Designing a nanobody against a Pseudomonas PapB/FocB family regulator

The target is a PapB/FocB family fimbrial expression transcriptional regulator from Pseudomonas, possibly just one domain of it: MSDPIEPLAPGSLSVEHFQALLDGTRISGEKTIDALRDHLVSGMSSLEVIKKHGVAKSHFYTRLKLIRSAHEYGARISQFYKVVPIVTIVSVGGKGATDSSGT

The starting nanobody, numbered sequentially along its chain, is: EVQLVESGGGLVQPGGSLRLSCAASGRTSSIDGVGWFRQAPGQEREFVALIWTSGGSTDYSDSAKGRFTISRDNAKNTVYLQMNSLKPEDTGVYFCAAHTSSPSGYHYWGQGTQVTVSS

Co-folded model of the target and the binder:
């Protein structure tokens, strides 16, 4: 497989996409997360977000690297899965159980 | 499938004002935000301002804060950038861009409108 994935340029992510990548990391800290979001979702430059949020330059780039790694990992493994619908079954007149076991 | 057309650029003296418009057409329900970027010759495109569709929250670059106001008219599918107290440093081509979830990010761009601030 030789097709490149899109790089994580400023403004290259949606909010939902950013959150999904963030969930695949252990990154914490509101200032750091806000800086990453402003950069990757809103499209502010890295220098601007470092200044705006008062985060250390090295700290920001280390965390950006973690998001980039999650992005590359997700793209790499996605070819081995297929998306299947999740079916929720609700019993008439009462409680129902949804069970995805066996797949 | 989203088309954007900028207008309102021109030549203005330092300290003057301009209002840029970004009219969106096509599949506009997929837009979750509209941003403005600018590019001077020989420079990379830089972020200016963004307005989110839901809630109408806004973001501004440091250079725009306090001088520029982004706003939206949902009935016309048009986003405006009111630019006041213009400086020669604001000279460049201004692009609007539609931000979406699918495809992620700013994937739809206008052709740009020239803003020149010169005496």

All structures here are computer models, and every effect on binding is predicted from them rather than measured.

What happens to predicted binding in the T100N/Y106L/H107Y variant? It likely drops sharply, and no reliable complex emerges. All three substitutions lie in the binder's CDR3, where Thr100 only grazes the target's Ser14 and His107 has no lasting contact. Tyr106 does much more, packing against the target's Gly11 and Ser42 and hydrogen bonding to the backbone of both. Leucine lacks its ring and hydroxyl, making Y106L the natural suspect. The starting design remains the incumbent, the best so far.

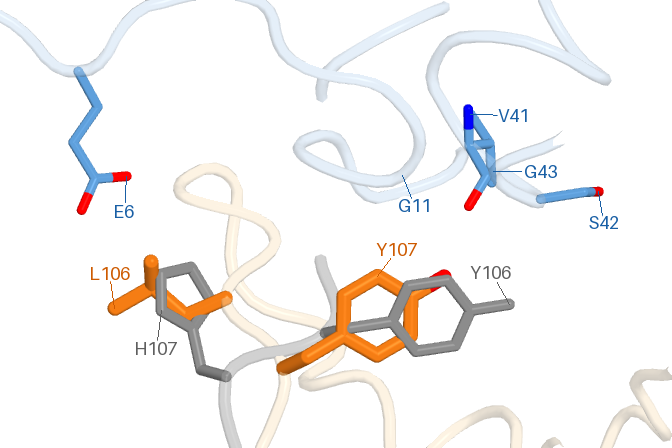
Y106L and H107Y are overlaid on the earlier pose near the target's Gly11 and Ser42, with old side chains gray, new ones orange and target residues blue. In every panel, a dashed line is a polar contact in that particular model; the text follows the consensus of the predictions, so the two can differ.

Does G105F/Y106R/H107L undermine what the incumbent does well? Yes, it is predicted to undermine it badly, leaving the binding mode uncertain. The binder's Gly105 skims the target loop from Gly11 to Ser14, where a phenylalanine may find no room. Arginine also replaces the flat ring at 106 with a flexible, charged chain. Either could be responsible.

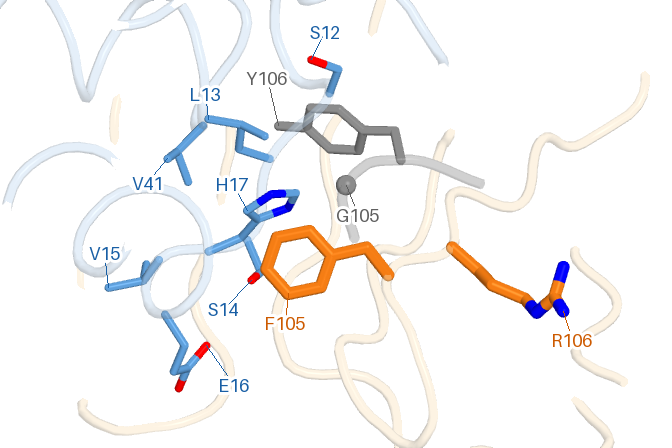
G105F and Y106R are shown with the target's Ser12 to His17 and Val41.

Does G105L/Y106L confer improved recognition of the target? No, predicted recognition is far worse, with no dependable pose. The binder's His107 is untouched this time, so altering Gly105 and Tyr106 is enough to do the damage. Hydrophobic bulk seems a poor exchange for a close approach to the target's loop and a hydrogen bond to its Ser42.

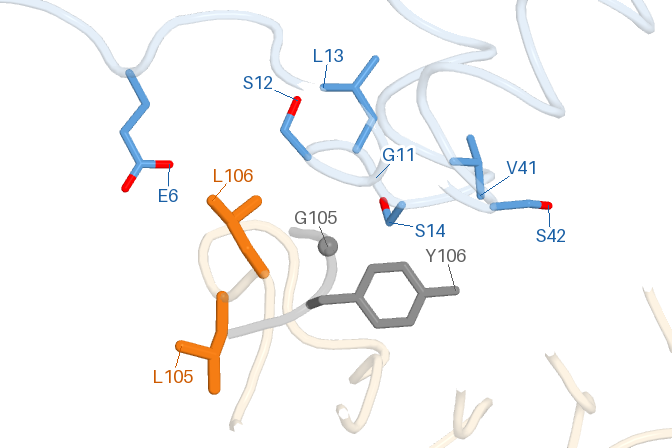
G105L and Y106L appear beside the target's Gly11 to Ser14 and Ser42.

What is the verdict on S101H/S104L/G105Y: a help, a hindrance, or neither? A major hindrance, in a prediction that cannot place the binder with confidence. The binder's Ser101 only brushes the target's Ser14 and Glu16, but Ser104 rests against the target's Leu13 and His17 and hydrogen bonds to the latter. Leucine cannot make that side-chain bond, and tyrosine at 105 may crowd the loop. Keeping Tyr106 is not enough.

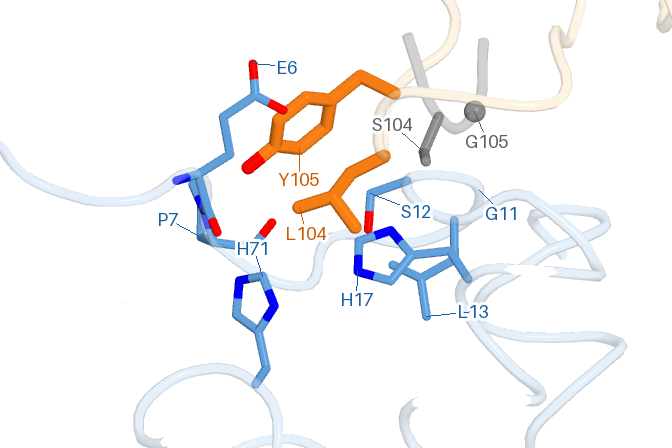
S104L and G105Y are drawn near the target's Gly11, Ser12, Leu13 and His17.

Up, down, or flat: how does D59E/H99F/S104W affect modelled binding? Far down, with no settled pose. The binder's His99, in CDR3, hydrogen bonds to the backbone of the target's Leu13 and Val41, which a phenylalanine ring cannot do. Tryptophan is much larger than the serine at 104. In CDR2, Asp59 bonds to the target's Ser42 but sits near its similarly charged Asp38, and glutamate retains that charge.

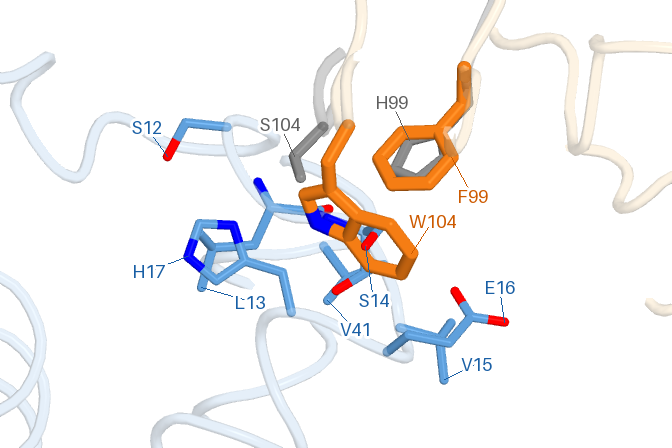
H99F and S104W are shown with the target's Leu13, Ser14, His17 and Val41.

Is the S101R/S104I/Y106W variant expected to bind worse? Yes, much worse, and its placement is unreliable. Isoleucine removes the hydroxyl at 104 that faces the target's His17, while arginine enlarges a position that hardly touches the target. Tryptophan keeps 106 aromatic but cannot put a hydrogen-bond donor where tyrosine does, so the link to the target's Ser42 may suffer.

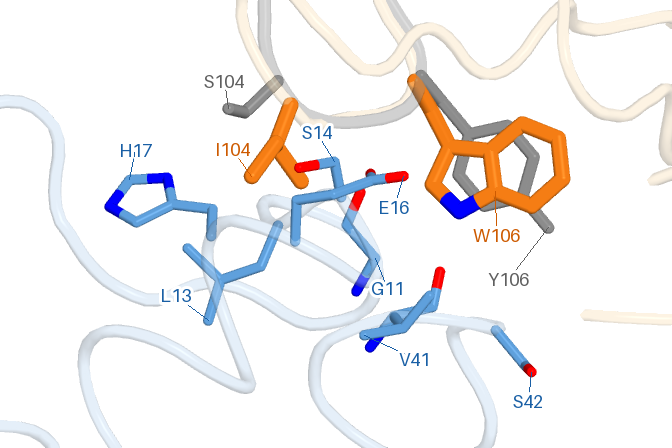
S104I and Y106W appear near the target's Gly11, Leu13, His17 and Ser42.

What happens to binding in the D59S/T100V/Y106G variant? It is predicted to fall steeply, with no convincing complex. Serine removes the binder's negative charge near the target's Asp38, and valine is about the size of the threonine it replaces. Glycine, however, strips away the entire Tyr106 side chain, which plausibly outweighs any electrostatic relief.

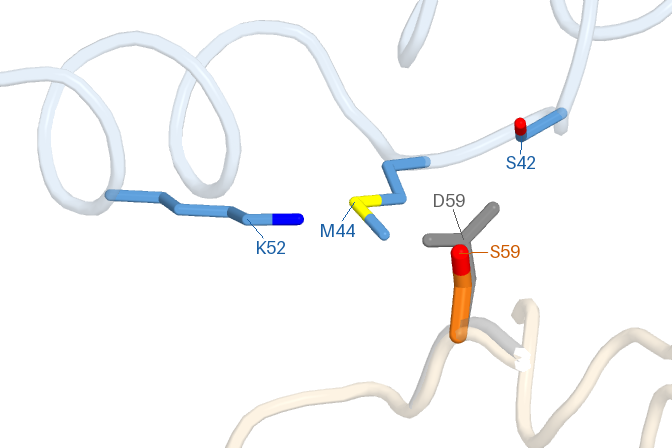
D59S is shown with the target's Ser42, Met44 and Lys52.

Does H99T/G105Y/Y106L undermine the incumbent's hold on the target? Yes, severely, according to a model that finds no trustworthy pose. Threonine is polar but probably too short to span the target's Leu13 and Val41 as the binder's His99 does. The other two substitutions have each already appeared in much weaker designs, so threonine's own effect is unknown.

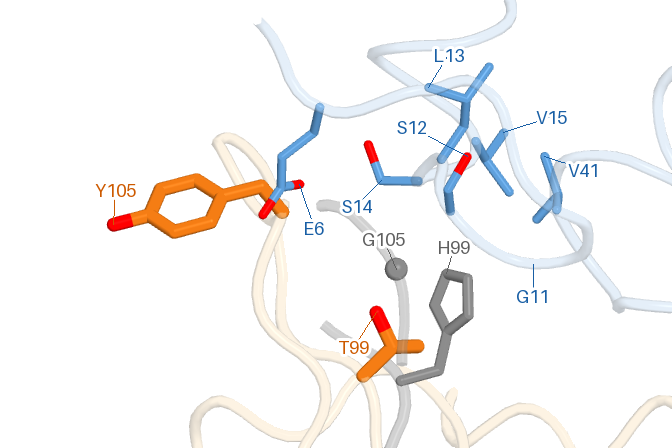
H99T and G105Y are drawn beside the target's Gly11 to Val15 and Val41.

Does T100E/S104K/Y106R improve recognition of the target? No, computed recognition worsens greatly and the pose is left in doubt. Three charges enter CDR3 at positions that form no salt bridges in the incumbent. Lysine may overshoot the target's His17, and the tyrosine that packs on the target's Gly11 and Ser42 is gone again.

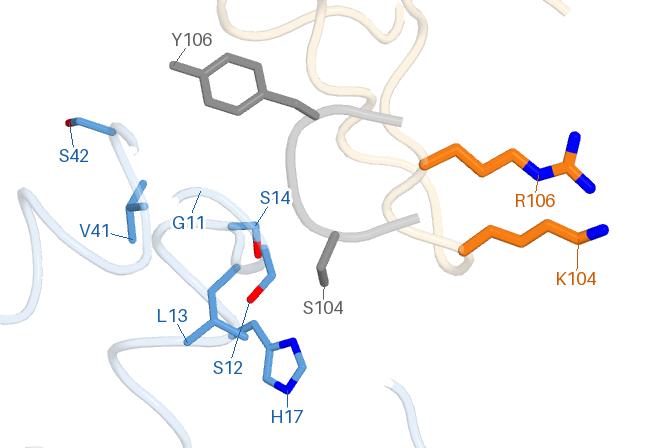
S104K and Y106R appear with the target's Gly11, Leu13, His17 and Ser42.

Is L50V/H99R/Y106G a help, a hindrance, or neither? A large predicted hindrance, without a credible binding mode. The binder's Leu50, in CDR2, and Tyr106 both lean on the target's Ser42, so shrinking them together probably leaves that spot poorly covered. Arginine can donate hydrogen bonds as His99 does, but cannot be judged in this company.

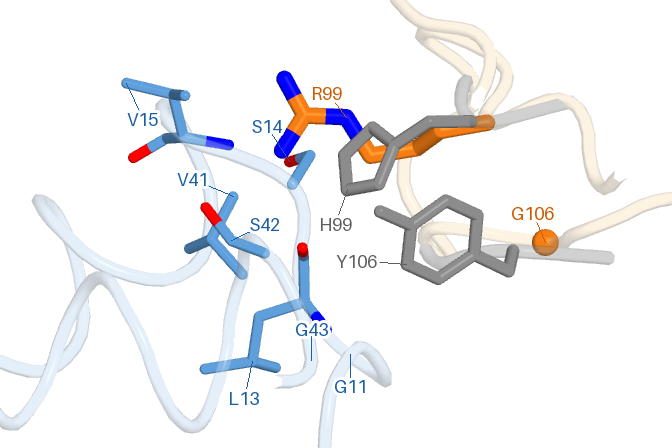
H99R and Y106G are shown near the target's Gly11, Leu13, Val41 and Ser42.

Does H99Y/S104L/G105S send predicted binding up, down, or nowhere? A long way down, with no well-defined complex. Tyrosine's single hydroxyl may be unable to reproduce the bonds from the binder's His99 to the target's Leu13 and Val41. Leucine again removes the polar group at 104, and even serine adds bulk where Gly105 runs along the target's loop.

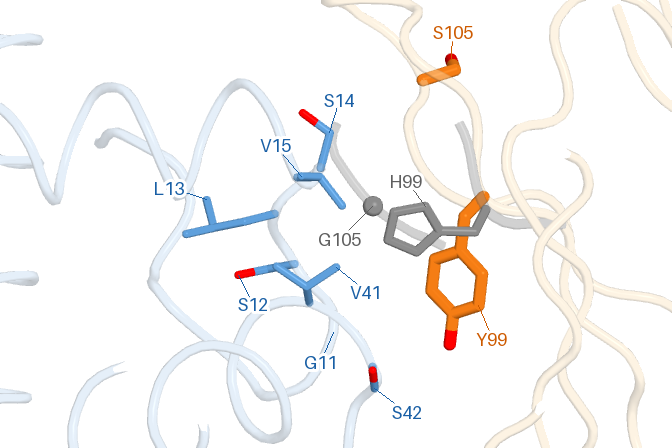
H99Y and G105S are drawn with the target's Gly11 to Val15, Val41 and Ser42.

Is the H99R/P103V/S104D variant going to bind worse? No, it is predicted to bind better, and it becomes the incumbent. The binder's Arg99 keeps the hydrogen bonds to the backbone of the target's Leu13 and Val41, and packs on Val41 where histidine packed on Ser14. Asp104 preserves serine's contacts with the target's Leu13 and His17 while adding hydrogen bonds to both the backbone and side chain of Ser14. A short carboxylate seems well suited to this cluster of donors. Val103 just touches the target's Ser14, which proline did not steadily reach.

Elsewhere, the binder's Ser101 gains a backbone hydrogen bond to the target's Ser14, Asp59 forms a salt bridge with its Lys52, and framework Asp62 packs on its Glu48. Tyr106 lets go of the target's Gly11. No single substitution can claim the gain, but Arg99 is evidently acceptable, which points to L50V or Y106G as the trouble in its earlier appearance.

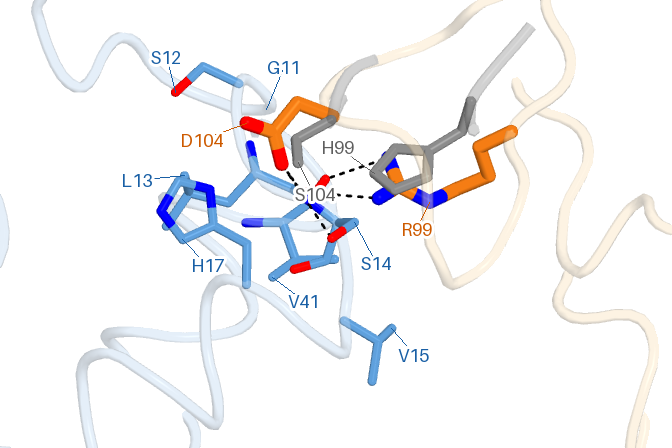
H99R and S104D are shown with the target's Leu13, Ser14, His17 and Val41.

What happens to predicted binding with T100Q/S102G? It likely goes up, and this design takes over as incumbent. The binder's Gln100 loses threonine's faint contact with the target's Ser14, while Gly102 grazes the target's Ser14 and Glu16 just as serine did. Asp62 now packs on the target's Lys51 and moves away from the like charge of Glu48, but Asp59 loses its salt bridge to the target's Lys52. These contacts do not clearly explain the gain; glycine may let CDR3 bend more comfortably.

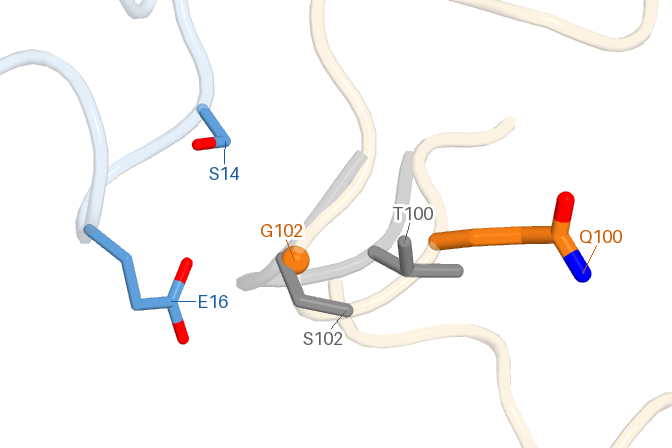
T100Q and S102G appear near the target's Ser14 and Glu16.

Does V103A/D104N undermine what the incumbent does well? Yes, it is predicted to weaken binding, so the incumbent stays. Alanine brushes the target's Ser14 much as valine does. Asn104 still packs on the target's Ser12 and Leu13 and bonds to His17 and the Ser14 backbone, but it loses the bond to the Ser14 side chain and the packing on His17. A new backbone hydrogen bond from the binder's Tyr60 to the target's Lys52 does not compensate. Since asparagine and aspartate are nearly the same shape, the carboxylate probably matters, though V103A may contribute.

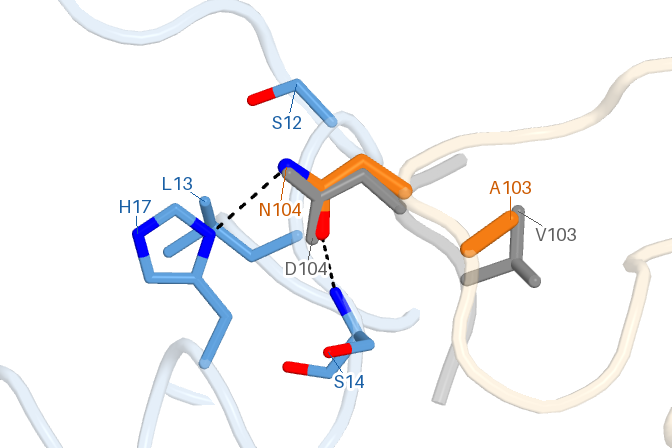
V103A and D104N are drawn with the target's Ser12, Leu13, Ser14 and His17.

Does D104G/G105A confer improved recognition? No, modelled recognition is far poorer. Gly104 loses all of aspartate's hydrogen bonds and merely skims the target's Gly11, Leu13 and Ser14. The incumbent's Gly105 makes a backbone-to-backbone hydrogen bond with the target's Ser12, which alanine reduces to simple packing. The binder's Arg99 picks up a bond to the backbone of the target's Gly11, but its Glu46 comes near the target's like-charged Glu48. The lost polar network is the likeliest cause.

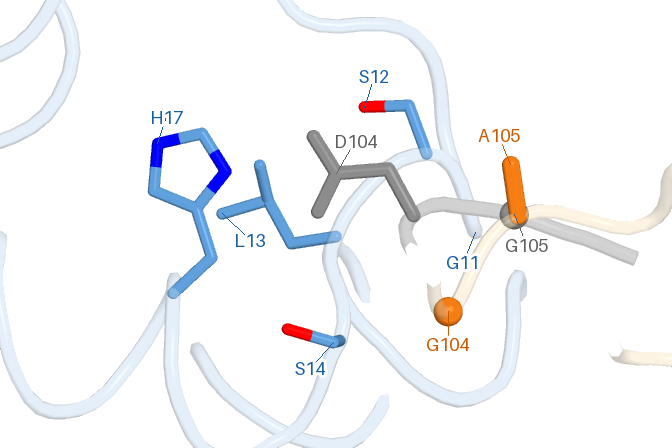
D104G and G105A are shown beside the target's Gly11 to Ser14 and His17.

How should S29F/G55S/S101R be judged: help, hindrance, or neither? A substantial hindrance to predicted binding. Binder positions 29, in CDR1, and 55, in CDR2, have no persistent target contact before or after, and Arg101 loses only serine's slight touch on the target's Glu16. The contacts leave the drop unexplained, although replacing Gly55 or Ser101 could change a loop's shape.

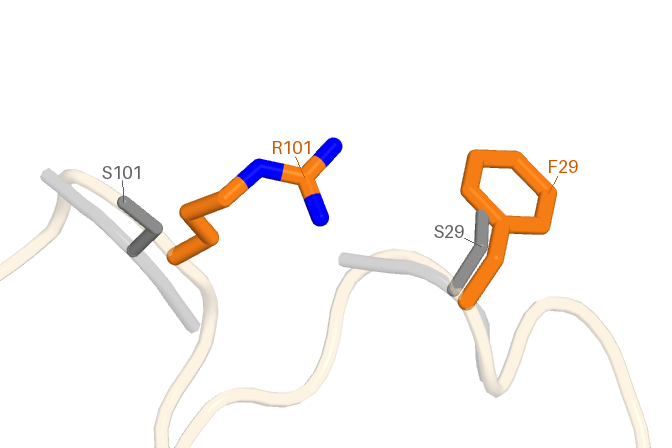
S29F and S101R are shown with the old binder laid onto the new pose and no target residue near enough to draw.

Up, down, or flat: what does R99M/V103L/D104Y do to expected binding? Steeply down, and the pose becomes uncertain. Methionine is long like arginine, but its side chain cannot donate hydrogen bonds to the backbone of the target's Leu13 and Val41. Tyrosine puts a large ring where aspartate fits against the target's Ser14 and His17. Losing both polar anchors probably matters more than enlarging the peripheral Val103.

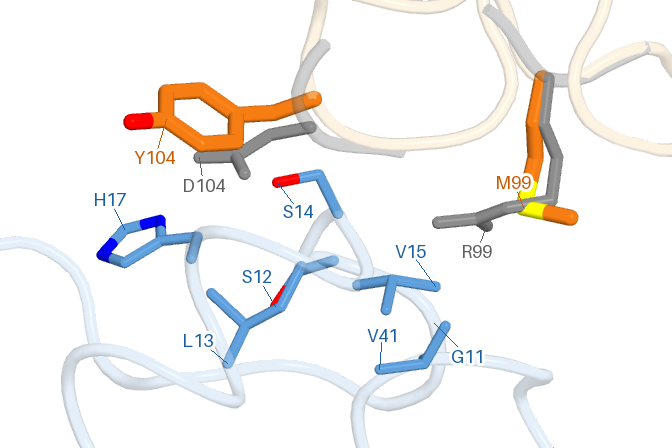
R99M and D104Y appear with the target's Leu13, Ser14, His17 and Val41.

Is the S29F/D59N/H107L variant predicted to bind worse? No, better, and it replaces the incumbent. The binder's Asn59 keeps the hydrogen bond to the target's Ser42, packs against it, and adds a hydrogen bond to the target's Asp38. A neutral amide thus turns a like-charge encounter into a favorable pairing. The binder's Asp62 also regains its packing on the target's Glu48. Phe29 and Leu107, like their predecessors, make no steady contact, so D59N is the most plausible source of the gain, though it is never tested alone. Both S29F and H107L also occur in much weaker designs, a reminder that a combination's result need not apply to each part.

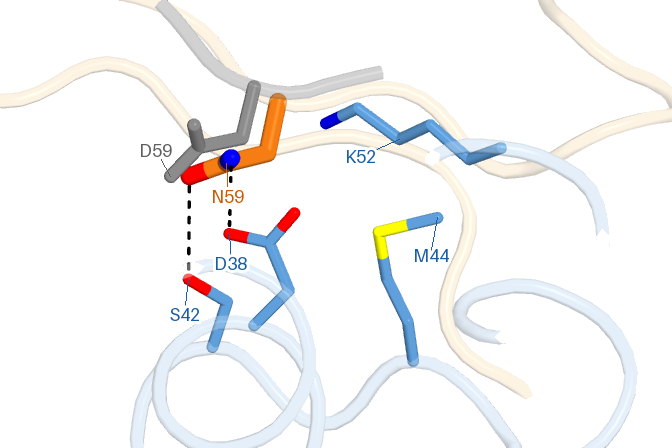
D59N is shown with the target's Asp38, Ser42, Met44 and Lys52.

The best design overall carries S29F/D59N/H99R/T100Q/S102G/P103V/S104D/H107L. It has a confidently modelled interface and is predicted to bind far better than the start. Its sequence is: EVQLVESGGGLVQPGGSLRLSCAASGRTFSIDGVGWFRQAPGQEREFVALIWTSGGSTNYSDSAKGRFTISRDNAKNTVYLQMNSLKPEDTGVYFCAARQSGVDGYLYWGQGTQVTVSS

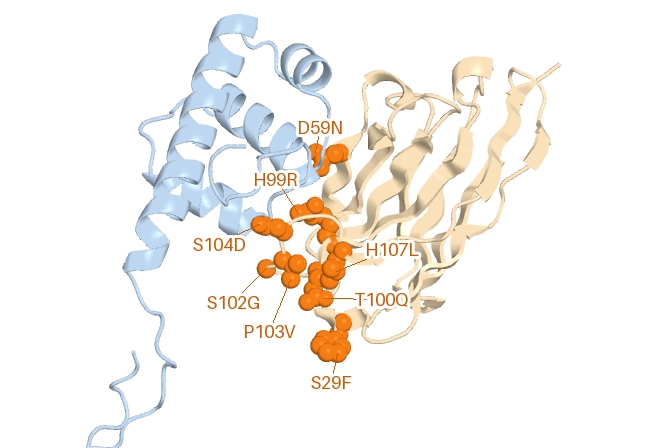
The final complex shows the target in pale blue, the binder in pale orange and the side chains that differ from the start as orange spheres.

The predictions favor a binder whose CDR3 meets the target's exposed backbone with well-placed polar groups. Binder position 99 suits a hydrogen-bond donor such as arginine that reaches both Leu13 and Val41 of the target. Position 104 suits a short acceptor, best aspartate among those tried, facing the target's Ser14 and His17. Gly105 allows backbone pairing with the target's Ser12, and Tyr106 packs on and bonds to the target's Ser42. Every design replacing Gly105 or Tyr106 fares much worse, though always with other substitutions present.

Outside CDR3, the models favor a neutral amide at binder position 59, bridging the target's Asp38 and Ser42, and keep Asp62, which ends up in a salt bridge with the target's Lys51. Hydrophobic packing comes from the binder's Phe47 on the target's Ser42 to Met44, Leu50 on its Ser42, and Trp52 on its Val15 and Val41. The predictions argue against large hydrophobic side chains at 99 and 104, any added bulk at 105, loss of the tyrosine at 106 and, more tentatively, negative charge beside the target's Asp38.